# Editing a nanobody against an AsnC family regulator

The target is a bacterial AsnC family transcriptional regulator.

Target sequence: MAISAYALVRISPNKVKTVVQEARKIPGVKVVHPVTGPYDAIIYLEAADMKELGKVILAEIHGLDGVIDTTTCLVVEYD

Starting nanobody, numbered sequentially: QVQLVESGGGLVQPGGSLRLSCAASGSDFSRYAIGWYRQAPGKQRELVAHILNEHNIYYADSVKGRFTISRDNAKNTVYLQMNSLKPEDTAVYYCNELEWFLKIGDRYLYEPGDSWGQGTQVTVSS

Structure prediction before any mutation:
């Protein structure tokens, strides 16, 4: 079962535009919005499982020049 | 494909200090998250600390304030400075890459790589 998540990303000043542009190219990344607030961008991701999600966060998102920190919020379904 | 070699272990008295080194070979060391793990006799291996960069550092509660993890990308090395050592810190210490991790709120979920080195023995004994 696929999972959906939002990554809350802190980015170095003057790197936000570049990070946003590059993050949109990452497989599994569906939406990237630069935002105001305590974070600099919010990324919506879909992955097959937690391991795939964690690999994308570690290797692809943290691999972008300027990414300082991420915090992940998993999408939950309430019935 | 990063190869990691642990060193710096030894015998030390309680309250003493040691600095462990995790030397890497291979390309692009700066992009790997490196964790220090330890395994005491009869116990499962546990994560002690990990570092991706100066803003992404984790410590287990049992070592916070006593251990410091750092990295020197020019030397392809991650260090674990262990101060105020206690007998319960006695273990074989290993370094390994993190294959993946997630920070969800205050929780960390992670998995190490499949390959382990021989480790370096730390013995804290009076």

All structures and changes in binding described here are computed predictions, not measurements.

## Arginine in place of Ile104

What does arginine do at the binder's position 104, in CDR3?

Result: Predicted affinity decreases sharply. Ile104 rests against the target's Leu74, whereas the variant has no reliable pose. A long, charged side chain probably suits this hydrophobic spot poorly.

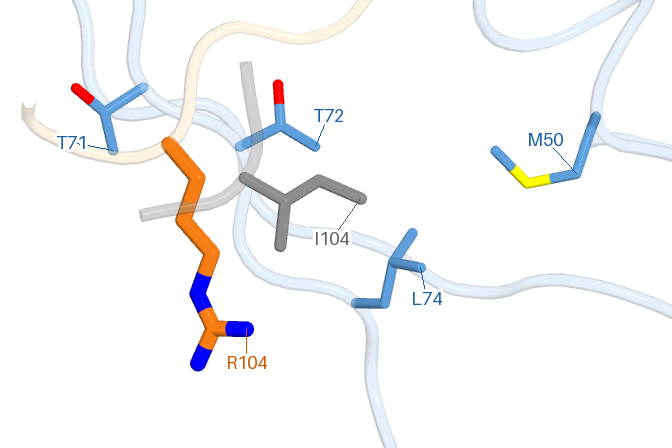
Arginine in place of Ile104 near the target's Met50 and Leu74, with the old side chain gray, the new orange and target residues blue. Only one of the repeated predictions is pictured each time, with dashes for its possible hydrogen bonds; the discussion ignores those that don't recur across predictions.

## Asparagine in place of Glu111

How does neutral asparagine compare with this CDR3 glutamate?

Result: The variant scores below the running best. Glu111 forms a salt bridge with the target's Lys51, which uncharged asparagine cannot reproduce. That may explain why the binder's placement becomes uncertain.

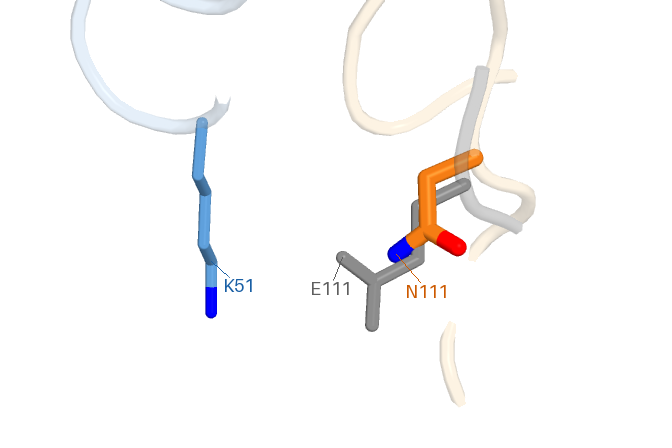
Asparagine in place of Glu111, with the target's Lys51.

## Threonine in place of Gly105

What happens when this CDR3 glycine gains a side chain?

Result: It underperforms in silico. Gly105 only grazes the target's Thr71 and Thr72, and with threonine no dependable pose emerges. The branched side chain may crowd that strand or restrict the loop's backbone.

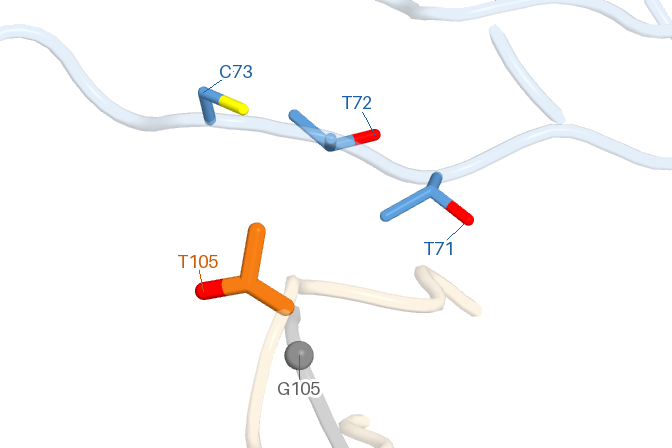
Threonine in place of Gly105, near the target's Thr71, Thr72 and Cys73.

## Alanine in place of Leu102

How does a smaller side chain fare here in CDR3?

Result: It is far inferior by the score. Leu102 nestles among the target's helix residues Met50, Leu53, Gly54 and Ile57 and strand residue Thr72. Alanine presumably leaves this largely hydrophobic pocket underfilled, and the model cannot place the variant confidently.

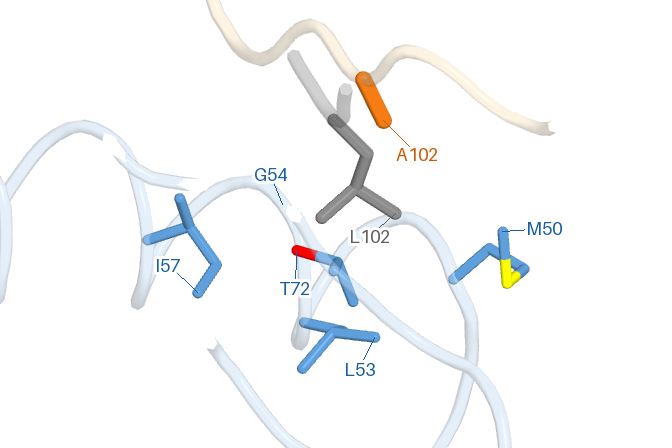
Alanine in place of Leu102, overlaid on the earlier pose, with the target's Met50, Leu53, Gly54, Ile57 and Thr72.

## Histidine in place of Trp100, methionine in place of Lys103

What follows from making these CDR3 edits together?

Result: Predicted affinity decreases greatly. Trp100 lies across the target's Lys51, Gly54 and Lys55, while Lys103 makes a salt bridge to its Asp69 and a backbone hydrogen bond to its Thr72. The variant's pose is unresolved, and either the smaller ring or the lost charge could be responsible.

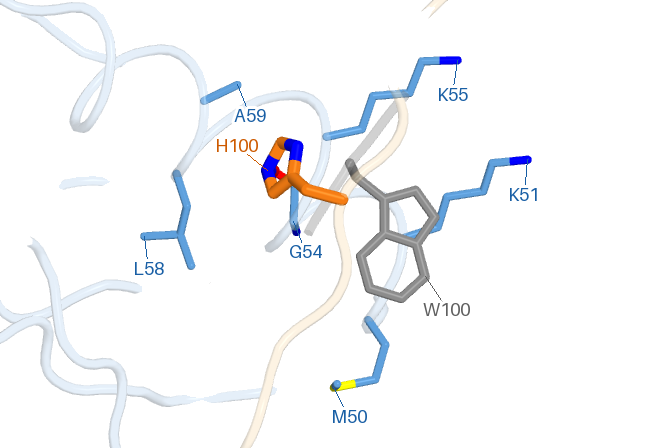
Histidine in place of Trp100, near the target's Lys51, Gly54 and Lys55.

## Tyrosine in place of Trp100

How does a different aromatic residue perform at this CDR3 position?

Result: The variant underperforms in silico and lacks a trustworthy pose. The target's Gly54 has no side chain, leaving a flat patch between the lysines. Tryptophan's double ring probably covers it more fully than tyrosine's single ring can.

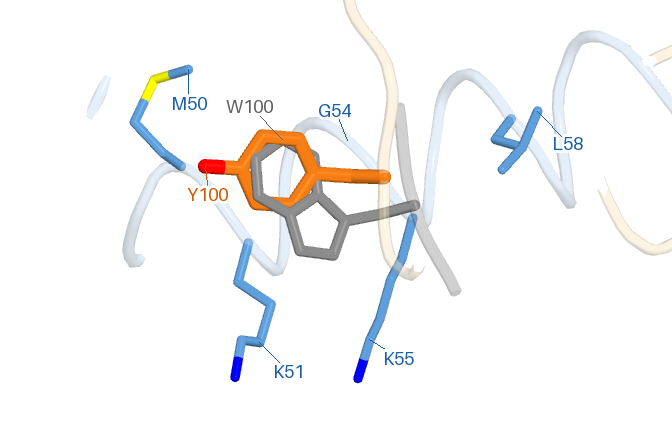
Tyrosine in place of Trp100, near the target's Lys51, Gly54 and Lys55.

## Lysine in place of Tyr32, alanine in place of Leu52

What comes of pairing this CDR1 edit with one in CDR2?

Result: The pair scores far below the running best. Tyr32 has no consistent target contact, but Leu52 leans on the target's His62. Losing that packing is a plausible cause, although the variant's position is uncertain and the edits' effects cannot be separated here.

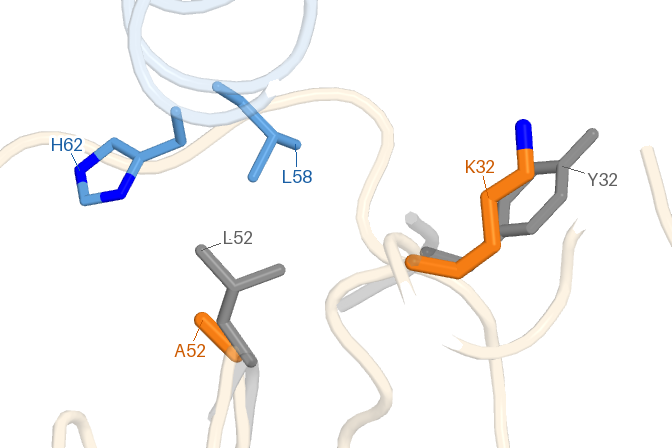
Alanine in place of Leu52 and lysine in place of Tyr32, overlaid on the earlier pose, with the target's Leu58 and His62.

## Serine in place of Trp100

What does a small, polar residue do at this CDR3 position?

Result: Predicted affinity decreases steeply, and no convincing pose is found. Serine offers almost none of the surface that tryptophan lays against the target's helix, which likely explains the loss.

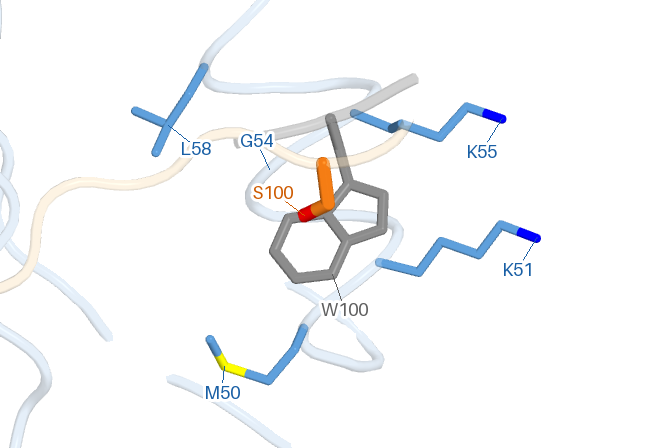
Serine in place of Trp100, near the target's Lys51, Gly54 and Lys55.

## Serine in place of Tyr110

How does serine compare with this CDR3 tyrosine?

Result: The variant outperforms the running best in silico and replaces it. Neither residue steadily touches the target, but the binder's Glu99 now packs against the target's Lys51. The benefit may be indirect, through the way the loop settles.

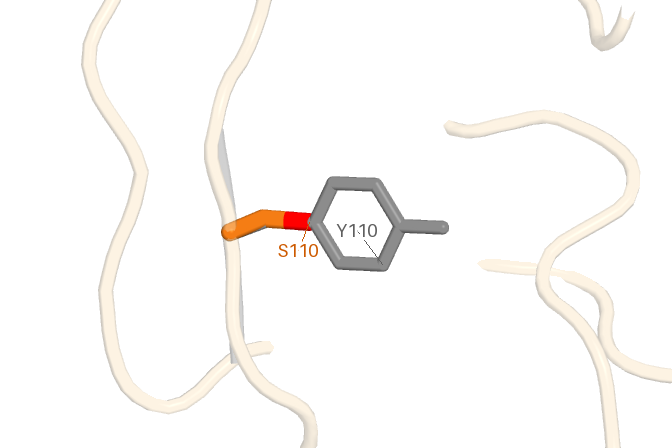
Serine in place of Tyr110, with no target residue close enough to draw.

## Alanine in place of Leu52

What does this CDR2 edit do on its own?

Result: The variant is much inferior by the score. In the running best, Leu52 contacts both Leu58 and His62 of the target; with alanine, the docking is uncertain. This edit alone is enough for a large loss, suggesting that the helix needs leucine's hydrophobic reach.

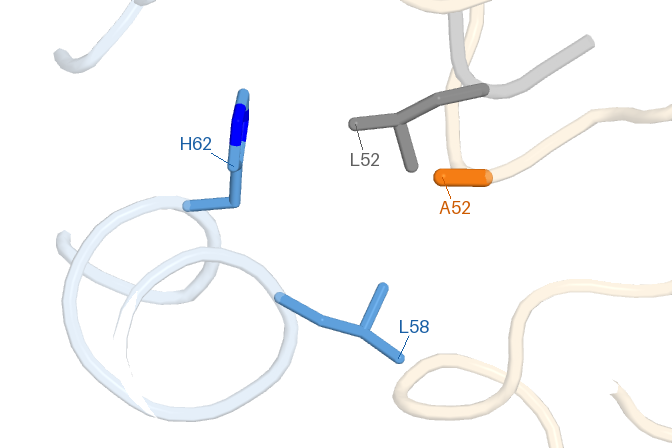
Alanine in place of Leu52, with the target's Leu58 and His62.

## Isoleucine in place of Leu102

What happens when this CDR3 side chain changes shape but not size?

Result: Predicted affinity increases, and the edit joins Ser110 in the running best. Isoleucine keeps the target's Leu53, Ile57 and Thr72 but gives up its Met50 and Gly54, while the binder's Trp100 picks up Met50. Branching nearer the backbone may let the two binder residues share this surface better.

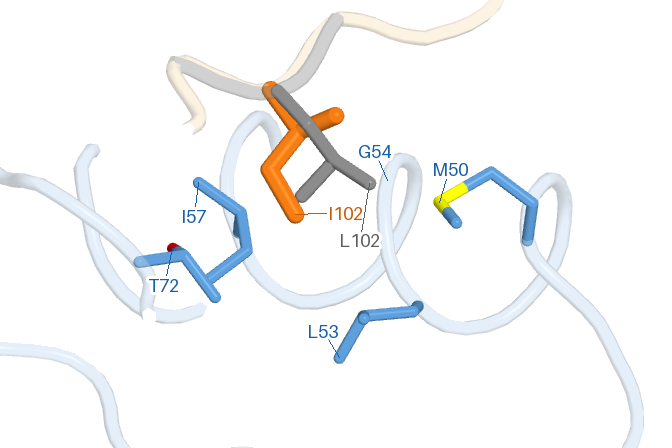
Isoleucine in place of Leu102, among the target's Met50, Leu53, Gly54, Ile57 and Thr72.

## Arginine in place of Leu98, arginine in place of Lys103

How do two arginines fare in CDR3?

Result: The variant underperforms badly in silico and cannot be placed reliably. In the running best, Leu98 just brushes the target's Leu58, and Lys103 bonds backbone to backbone with its Thr72. Charge near Leu58 or extra bulk beside the strand could be at fault; neither is tested alone.

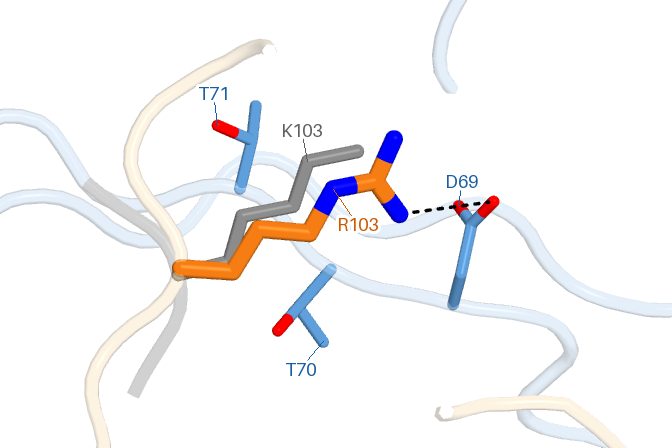
Arginine in place of Lys103, near the target's Asp69, Thr70 and Thr71.

## Phenylalanine in place of Trp100

What does a purely hydrocarbon ring do at this CDR3 position?

Result: It scores well below the running best, a large drop. Phenylalanine still meets the target's Lys51, Gly54 and Lys55 but loses its Met50, and a new backbone hydrogen bond from the binder's Gly105 to the target's Thr72 does not compensate. Every replacement tried here is smaller than tryptophan, so breadth probably matters.

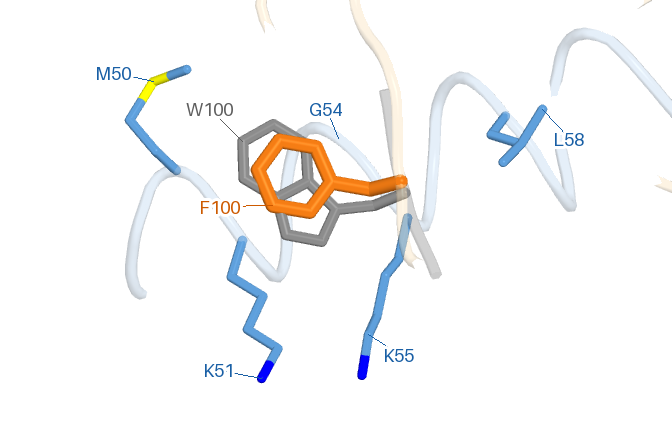
Phenylalanine in place of Trp100, near the target's Met50, Lys51, Gly54 and Lys55.

## Isoleucine in place of Tyr32, leucine in place of Phe101

What happens when aromatic residues in CDR1 and CDR3 both become aliphatic?

Result: The variant is superior by the score, and both edits are carried forward. Position 32 still makes no steady contact, and Leu101 packs against the target's Leu58 as phenylalanine does. The binder's Gly105 gains a backbone hydrogen bond to the target's Thr72. That bond may help, but neither edit can be credited alone.

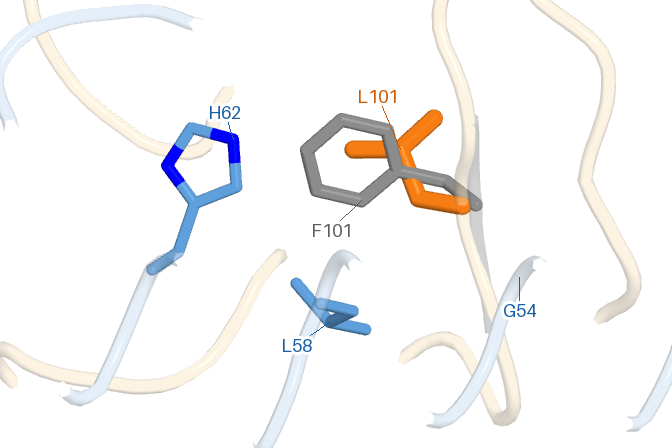
Leucine in place of Phe101, near the target's Gly54, Leu58 and His62.

## Aspartate in place of Glu99

How does a shorter acidic side chain perform here in CDR3?

Result: Predicted affinity is essentially unchanged, so the running best keeps glutamate. Both residues form salt bridges with the target's Lys51 and Lys55, though only glutamate also packs against them. Charge seems to matter more than length.

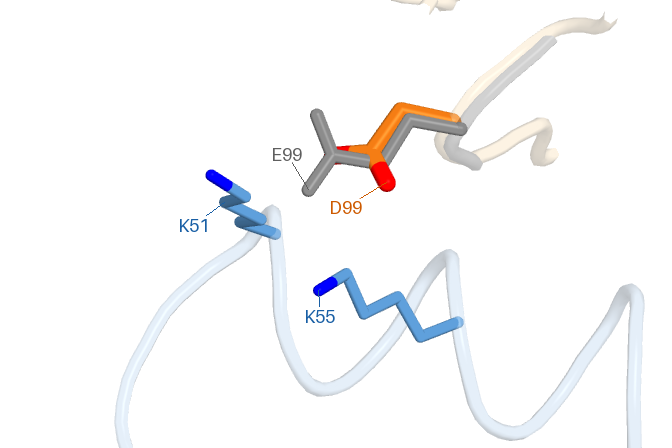
Aspartate in place of Glu99, with the target's Lys51 and Lys55.

## Lysine in place of Arg31, leucine in place of Ile102

What comes of combining this CDR1 edit with a return to leucine in CDR3?

Result: The variant scores below the running best. Arg31 donates a hydrogen bond to the backbone of the target's Gly63, which lysine merely grazes. Leu102 regains the target's Met50 and Gly54, and the binder's Lys103 bridges to the target's Asp69. However, the binder's Ile104 loses Met50 and its Gly105 loses the bond to Thr72. The outcome fits the earlier preference for isoleucine, though either edit may contribute.

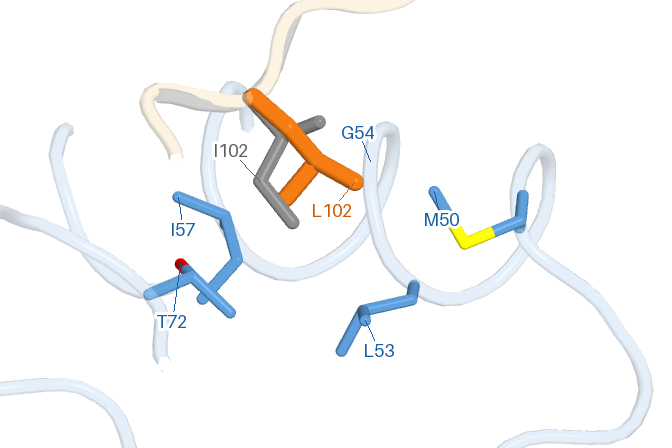
Leucine in place of Ile102, among the target's Met50, Leu53, Gly54, Ile57 and Thr72.

## The overall best design

The best design has isoleucine in place of Tyr32, leucine in place of Phe101, isoleucine in place of Leu102 and serine in place of Tyr110. It scores far above the starting nanobody, and its interface is predicted with confidence.

Final sequence: QVQLVESGGGLVQPGGSLRLSCAASGSDFSRIAIGWYRQAPGKQRELVAHILNEHNIYYADSVKGRFTISRDNAKNTVYLQMNSLKPEDTAVYYCNELEWLIKIGDRYLSEPGDSWGQGTQVTVSS

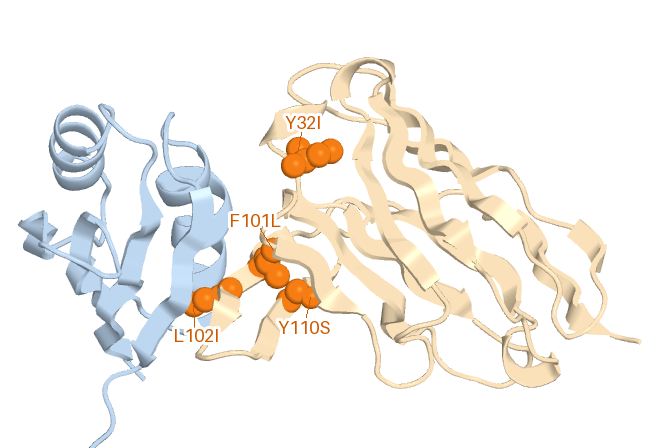
The whole final complex, with the target pale blue, the binder pale orange and side chains that differ from the start as orange spheres.

## What this target wants from a binder

The predictions favor a hydrophobic CDR3 core: tryptophan at 100 across the target's Met50, Lys51, Gly54 and Lys55, isoleucine at 102 against its Leu53, Ile57 and Thr72, and isoleucine at 104 against its Met50 and Leu74. Binder leucines at 52 and 101 cover the target's Leu58, with Leu52 also reaching its His62.

Around that core, the models favor an acidic residue at binder position 99, facing the target's lysines, and retaining Glu111. The backbones of the binder's Lys103 and Gly105 bond to the target's Thr72. The binder's Arg31, Asn53, His55 and Asn56 add hydrogen bonds to the target's Gly63, Ile68, Arg10 and Asp69, respectively, though none is tested alone.

The predictions argue against shrinking binder positions 52, 100 or 102, putting arginine at 104 or threonine at 105, and removing the charge at 111.